# Substitutions in an antibody Fv modelled against a DUF2218 protein

The target is a DUF2218 domain-containing protein from Alphaproteobacteria.

Target sequence (residues named without a prefix): MTETLTYQTGTFTTDHASKYLQQLCKHFAHKIEVEYDPSSARMALPTGPATLAADGDRLTARISGADDAALDRARHIIDDHLKRFAHRENFEAMDWQAA

Starting Fv (heavy chain H: and light chain L:, each numbered sequentially): VH: EVQLVQSGAEVKKPGESLKISCKGSGYNFLGYQIGWVRQMPGKGLEWMGIIHPILSIKRYSPSFQGQVTISADKSITTAYLQWSSLKASDTAMYYCAREGEDIFGTFDYWGQGTLVTVSS VL: DIVMTQTPLSSPVTLGQPASISCRSSQSLVDDDGDIELSWLQQRPGQPPRLLIYKGSNRFSGVPDRFSGSGAGTDFTLKISRVEAEDVGVYYCMQDLQIPPTFGGGTKVEIK

The two are predicted to dock like this:
Amino acid sequence: MTETLTYQTGTFTTDHASKYLQQLCKHFAHKIEVEYDPSSARMALPTGPATLAADGDRLTARISGADDAALDRARHIIDDHLKRFAHRENFEAMDWQAA
Amino acid sequence: EVQLVQSGAEVKKPGESLKISCKGSGYNFLGYQIGWVRQMPGKGLEWMGIIHPILSIKRYSPSFQGQVTISADKSITTAYLQWSSLKASDTAMYYCAREGEDIFGTFDYWGQGTLVTVSS
Amino acid sequence: DIVMTQTPLSSPVTLGQPASISCRSSQSLVDDDGDIELSWLQQRPGQPPRLLIYKGSNRFSGVPDRFSGSGAGTDFTLKISRVEAEDVGVYYCMQDLQIPPTFGGGTKVEIK
Repeated sequence: MTETLTYQTGTFTTDHASKYLQQLCKHFAHKIEVEYDPSSARMALPTGPATLAADGDRLTARISGADDAALDRARHIIDDHLKRFAHRENFEAMDWQAA
Repeated sequence: EVQLVQSGAEVKKPGESLKISCKGSGYNFLGYQIGWVRQMPGKGLEWMGIIHPILSIKRYSPSFQGQVTISADKSITTAYLQWSSLKASDTAMYYCAREGEDIFGTFDYWGQGTLVTVSS
Repeated sequence: DIVMTQTPLSSPVTLGQPASISCRSSQSLVDDDGDIELSWLQQRPGQPPRLLIYKGSNRFSGVPDRFSGSGAGTDFTLKISRVEAEDVGVYYCMQDLQIPPTFGGGTKVEIK
């Protein structure tokens, strides 16, 4: 049991949830371990494991980290890339919640 | 003051095993991947591989896959590079380096290097 | 693997004069975010490499502003506006667009 990891979940409501999931995974697959299909993903972010889910118009990201600084980096990794992919939707950040 | 401090120079014979270390300090070790780079005498730089310190997931350059093992002990914030059977052609300087603030940036901080000499 | 070609192999320069180092990649280094995945490293004699420039043109913390990176696509340049004695060493470009990251062969900057 990895007692040192804490988790946060982010959500983004969009008609393009699956598209953005796949764009994120395709972008990272060159550099880290990634497994994905159009509705789900697992990514080995340097800060800790992360998962993505696309369910209808909802994109969900579950990130992990050993401390608040790691979680902050993980949030920025996800948010910054989505900001670029979803700039036409004026995306700034996911709605991040504990657990 | 991010620091990567490597173990000292090694003189070895072909066929011997070796494990060299890279201790990170001044940052959250678990938040960054650690890579290894070889520099053969008088030559340029070669990326060997990288380790995810939390998941222990390793990725190797095809040239080094099966030739070395990269590992980490997060309890002492240390990464390792290891050979089971050294060859004379392994004579080189070996650097560890931390992956930059961007998850896929270049290496931002480098260790001082460990010189490995393999000769009979 | 992406091949990185550096020119010149050696660049002797008079103190206080500019130096210019070229790097060419075998394919575009622009990622799907529009970022340029090209870095420049400096290796002074007897020292480890140190990061100078990342993402094509961004100076890393503590790097003097006489160092600048430019270029796009497959052609990149590192410039030193006024070479100082401490700038002697070998300079490497590096791509990190895909694994394995690859380096140029290096350019030796020396004082003539």

All structures and binding effects here are predictions from computer-built interfaces, not measurements.

## Variant 1

H:Y32H/H:F104M/L:D32L/L:E37D is predicted to be severely damaging relative to the starting Fv, which remains the template. In the template, H:Y32 lies against R73, H:F104 in CDR-H3 covers F28 and K31, L:E37 forms a salt bridge with K31, and L:D32 grazes H27. The variant cannot be placed reliably on the target. Disturbing the surroundings of K31 may contribute, but no single substitution can be blamed.

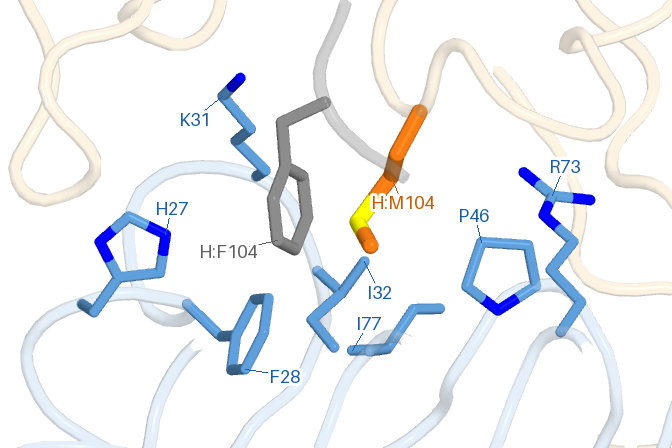
H:F104M near F28, K31 and P46, with the old side chain gray, the new one orange and target residues blue. Here and below, any dashes link polar atoms that lie close in one sampled model; only those that persist from model to model count as bonds in the text.

## Variant 2

With H:L30E/H:I57M/H:E101D/L:D96T, computed binding goes down sharply, and the template is kept. Originally H:L30 touches A66 and H:I57 touches E33, while H:E101 and L:D96 make backbone hydrogen bonds to R73 and K31, respectively. The substitutions redistribute negative charge across the loops, but without a dependable model of the new complex the cause stays open.

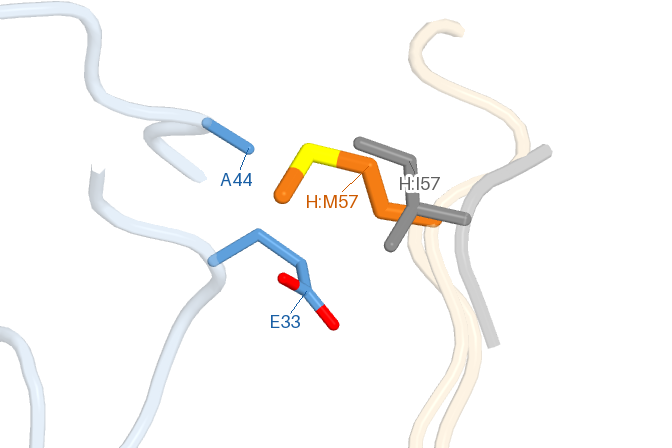
H:I57M beside E33 and A44, with the variant superimposed on the template's pose.

## Variant 3

The calculation strongly disfavors H:G31D/H:Y32F/H:I57L/L:I99L, so it is dropped. The template's CDR-H1 engages R73 through a backbone hydrogen bond from H:G31 and packing from H:Y32. H:I57 meets E33, and L:I99 only skims H30 and K31. An aspartate near an arginine might seem attractive, yet no trustworthy binding geometry emerges to show such a pairing.

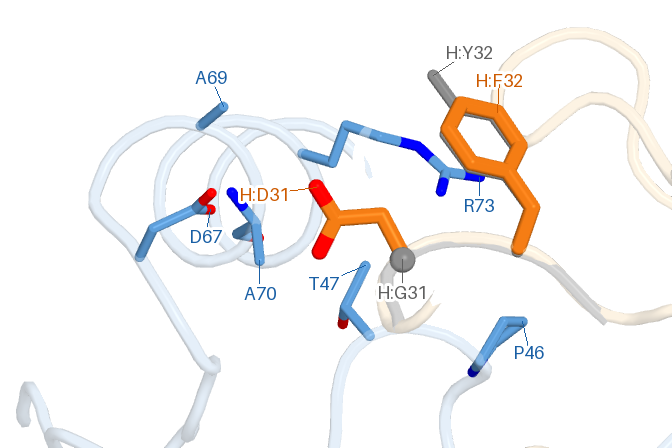
H:G31D/H:Y32F near D67, A70 and R73, overlaid on the template's pose.

## Variant 4

H:G31S/H:L55Q/L:D33A/L:I99L gives a predicted gain and becomes the template. H:S31 preserves the backbone hydrogen bond to R73, H:Q55 keeps P49 but releases A44, and L:L99 stays peripheral. In CDR-L1, L:A33 gives up the R84 salt bridge and H81 hydrogen bond, but still lies against R84 and F85 and gains a backbone hydrogen bond to R84. L:D31 takes over contact with H27. Alanine may avoid the cost of partly burying a charge, although its effect is not isolated.

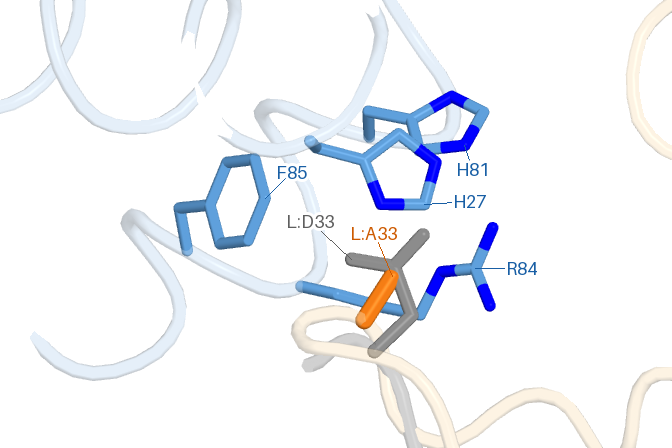
L:D33A among H27, H81, R84 and F85.

## Variant 5

The single substitution H:H52N is predicted to stabilize the complex greatly and is carried forward. The CDR-H2 histidine presses against A44, L45 and P46 and hydrogen-bonds to their backbone. Asparagine retains only the bond to L45, while neighboring H:Q55 now reaches A44. A compact amide probably satisfies this stretch of backbone with less crowding than a ring, so a residue can touch less and still fit better.

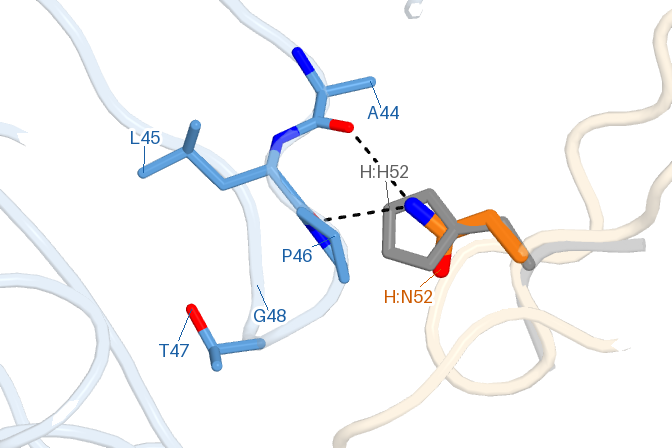
H:H52N alongside A44, L45 and P46.

## Variant 6

H:Q55L/L:D32W produces a large predicted loss, leaving the template unchanged. H:L55 still contacts A44 and P49, but loses G48 and cannot reproduce glutamine's hydrogen bond to the L45 backbone. L:W32 leaves K26 and spreads over Q23, H27 and F85. The added aromatic surface apparently fails to repay the loss of polar groups, though either substitution could be responsible.

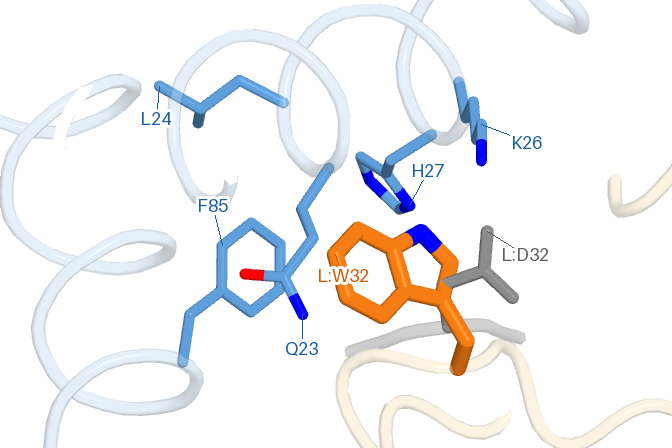
L:D32W with Q23, K26, H27 and F85.

## Variant 7

H:N28Y/L:D31L/L:E37D is predicted to destabilize the complex markedly and is set aside. H:Y28 exchanges a hydrogen bond to D67 for packing against A66 and D67. L:L31 keeps H27, and the shorter L:D37 still pairs with K31. Elsewhere, H:F104 loses its backbone hydrogen bond to K31 as H:R59 gains one to H30. Depriving the charged D67 of a polar partner is one plausible cost.

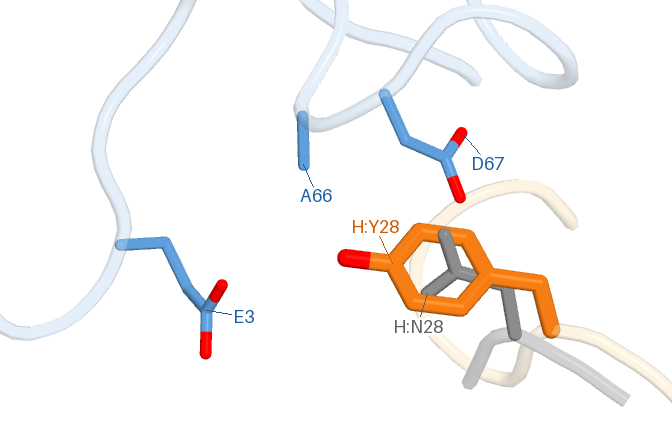
H:N28Y next to E3, A66 and D67.

## Variant 8

For H:L30T/H:Q33S/H:R59Y/L:A33V, computed binding falls steeply, and the template stands. The smaller H:T30 and H:S33 largely withdraw from E3 and P46, respectively, and H:Y59 loses arginine's hold on K31. L:V33 adds R84 to its contact with F85. Although H:E99 gains a salt bridge to R73, the H:E101 hydrogen bond to R73 and the L:D96 salt bridge to K31 disappear. The dispersed losses seem to outweigh the additions.

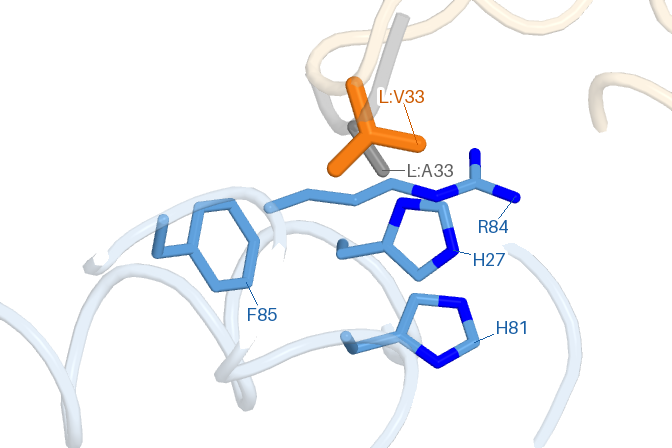
L:A33V near H27, H81, R84 and F85.

## Variant 9

H:L30I/H:E99Q/H:E101D/L:D31S is favored by the calculation and becomes the template. H:I30 touches A66 as well as E3, H:D101 maintains the backbone hydrogen bond to R73, H:Q99 stays marginal, and L:S31 eases away from H27. Meanwhile H:I103 settles against P46 and I77. Better nonpolar packing may offset the hydrogen bonds lost by H:R59 and H:G100. H:E101D also occurs in variant 2, showing that a disfavored group can contain a usable substitution.

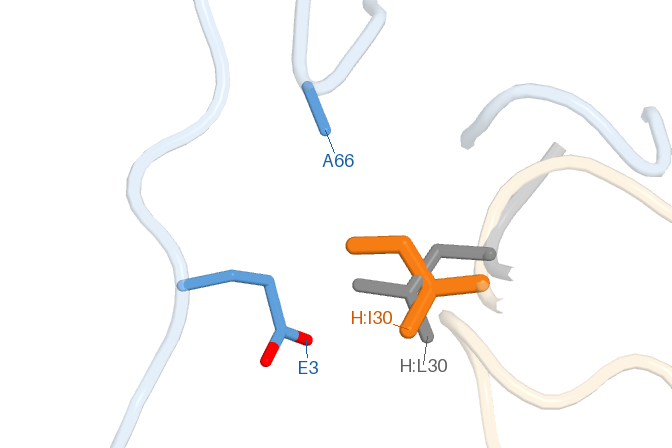
H:L30I with E3 and A66.

## Variant 10

H:Y32F/H:P53I/L:P101E is predicted to be advantageous, and all three substitutions are retained. H:F32 rests against R73 as tyrosine does, suggesting that the hydroxyl is dispensable. Neither proline nor isoleucine at H:53 contacts the target consistently. In CDR-L3, L:E101 forms a salt bridge with K31 where proline makes no lasting contact. This charge pair is a plausible source of the gain, which comes despite H:Q55 losing its hydrogen bond to L45.

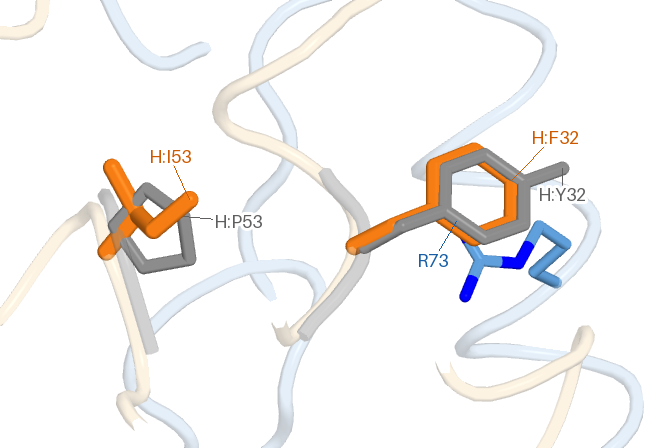
H:Y32F/H:P53I shown with R73.

## Variant 11

H:F29N/H:S31Y/L:D35S brings a large predicted loss and is discarded. H:Y31 contacts T47 and A70 instead of hydrogen-bonding to R73, which H:N29 only brushes. H:N28 and H:I30 also lose D67 and A66, suggesting that CDR-H1 shifts when its aromatic bulk is relocated. On the light chain, neutral L:S35 cannot sustain the salt bridge with R84.

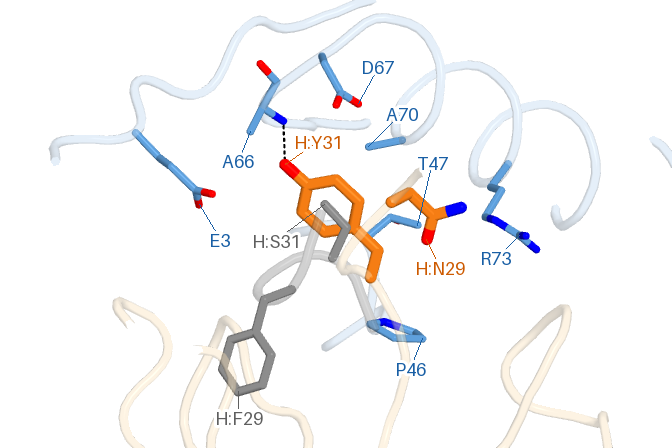
H:S31Y/H:F29N near T47, D67, A70 and R73.

## Variant 12

H:F32E/H:G100D/L:S31Q is heavily disfavored by the calculation, so the template is kept. H:E32 replaces ring packing on R73 with a salt bridge, L:Q31 meets H27 more fully, and H:D100 loses glycine's faint contact with R73. These contacts do not explain so large a loss. Desolvating the new carboxylates, or restricting a CDR-H3 backbone that may need glycine, could be costly.

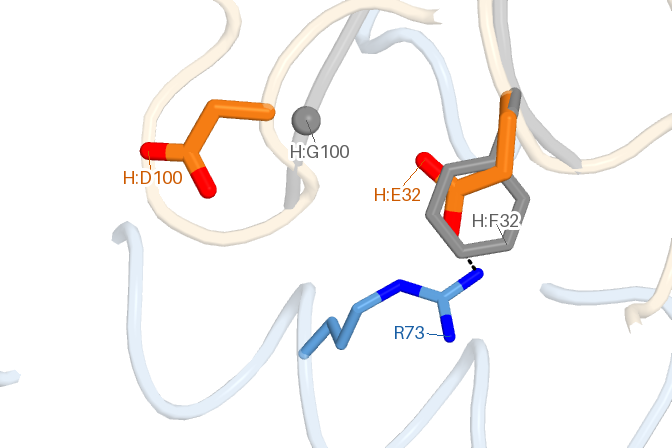
H:F32E/H:G100D in the vicinity of R73.

## Variant 13

Computed binding goes down with H:N52L/H:I57K/L:D32E/L:D96E, and none is adopted. H:K57 adds a salt bridge to E33, L:E32 hydrogen-bonds to H27 and H30, and L:E96 keeps the backbone bond to K31. However, H:L52 offers only packing against A44 and P46, where asparagine bonds to the backbone of A44 and L45. Given the sensitivity of H:52 in variant 5, losing the amide is a likely cause.

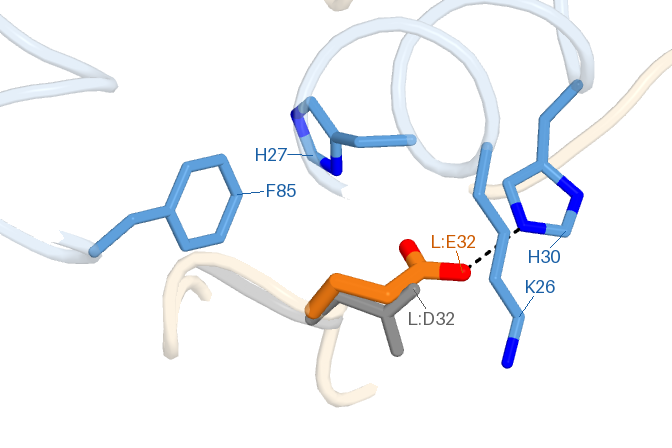
L:D32E among K26, H27, H30 and F85.

## Variant 14

H:S31R/H:Q55I/H:D101F/L:D32F is predicted to be highly damaging and is not kept. H:F101 adds packing against P46, T47 and A70, and L:F32 extends to R84 and F85. However, H:I55 releases A44, H:R31 loses the hydrogen bond to R73, and H:N28, H:I30 and H:F32 lose their contacts with D67, A66 and R73. As in variant 11, the added bulk appears to dislodge CDR-H1.

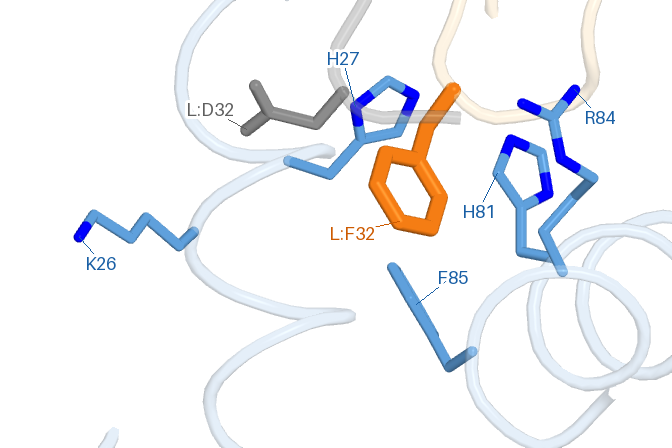
L:D32F beside H27, R84 and F85.

## Variant 15

With H:Q55M/H:G105S, computed binding goes up, making this the new template. H:M55 lies against A44 and P49 as glutamine does, and H:S105, like glycine, scarcely reaches K31. L:A33 loses contact with F85. The contacts give no clear explanation. Methionine may suit the nonpolar patch while keeping the slender, flexible shape that leucine and isoleucine lack, but serine could also contribute.

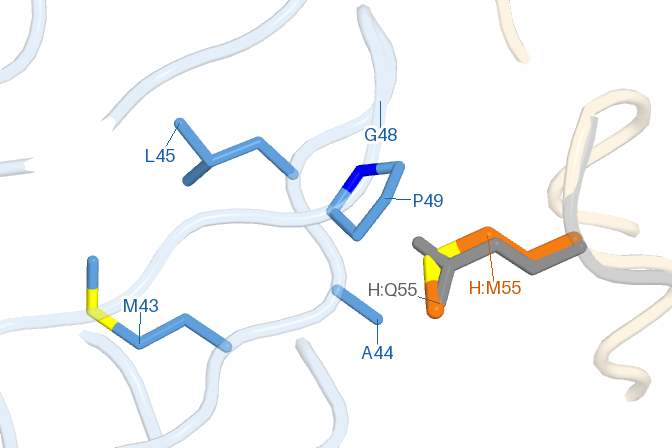
H:Q55M next to A44, G48 and P49.

## Variant 16

H:N52R/H:F104I is predicted to destabilize the complex severely, and the template stays. The long H:R52 abandons the A44 and L45 backbone for the K31 backbone and a salt bridge with E33. H:I104 loses the ring's packing against H27, H30 and K31. H:D102 gains contacts with I77 and H81, but H:D101 loses its hydrogen bond to R73. The new interactions apparently cannot replace those of the amide and the ring.

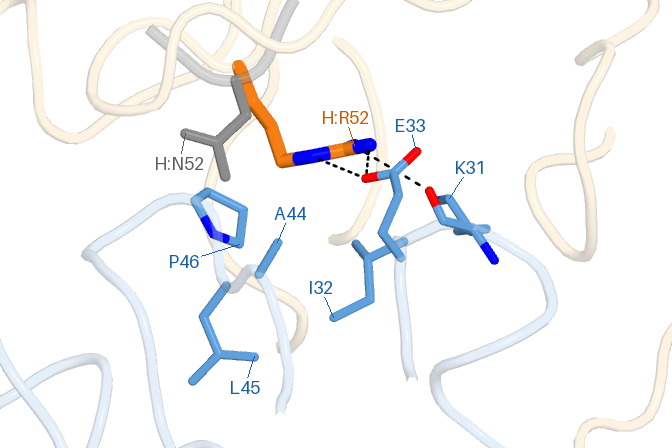
H:N52R with K31, E33, A44 and L45.

## The resulting design

Variant 15 is the best design overall, with a large predicted gain over the starting Fv and a confidently modelled interface. It carries H:L30I/H:G31S/H:Y32F/H:H52N/H:P53I/H:L55M/H:E99Q/H:E101D/H:G105S and L:D31S/L:D33A/L:I99L/L:P101E.

Final sequence: VH: EVQLVQSGAEVKKPGESLKISCKGSGYNFISFQIGWVRQMPGKGLEWMGIINIIMSIKRYSPSFQGQVTISADKSITTAYLQWSSLKASDTAMYYCARQGDDIFSTFDYWGQGTLVTVSS VL: DIVMTQTPLSSPVTLGQPASISCRSSQSLVSDAGDIELSWLQQRPGQPPRLLIYKGSNRFSGVPDRFSGSGAGTDFTLKISRVEAEDVGVYYCMQDLQLPETFGGGTKVEIK

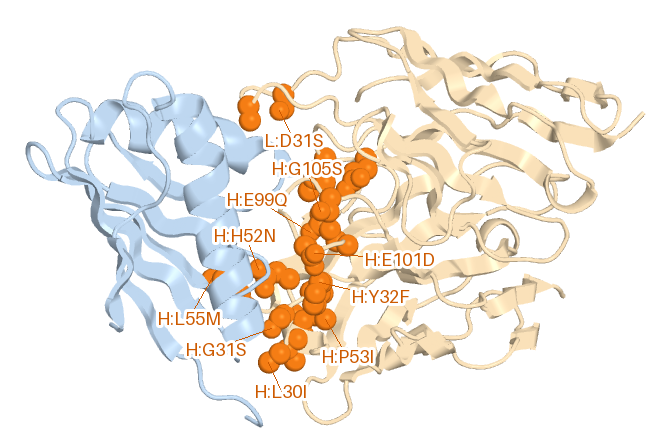
The final complex, with the target pale blue, the binder pale orange and side chains that differ from the start as orange spheres.

## What the predictions favor against this target

The clearest preference is for a compact hydrogen-bonding side chain at H:52, facing the backbone of A44 and L45. Asparagine there is the only substitution tested alone, so the other preferences are inferred from groups. Nearby, the calculation favors a flexible methionine or glutamine at H:55 against A44 and P49.

Around K31, the favored arrangement combines nonpolar packing from H:I103 and aromatic H:F104 with a backbone hydrogen bond from L:D96 and an acidic partner at L:101. R73 is similarly met by a ring at H:32, a small residue at H:31 and aspartate at H:101. Further polar contacts link H:N28 to D67, H:R59 to E33, L:D32 to K26 and L:D35 to R84, with a small, neutral L:A33 alongside.

The predictions argue against bulk at H:31 or H:52, removal of the rings at H:32 and H:104, and replacement of L:D32, since every variant with such a change is disfavored. An extra salt bridge or aromatic contact is no guarantee of a predicted gain, especially when it displaces existing interactions with K31, R73 or the backbone around L45.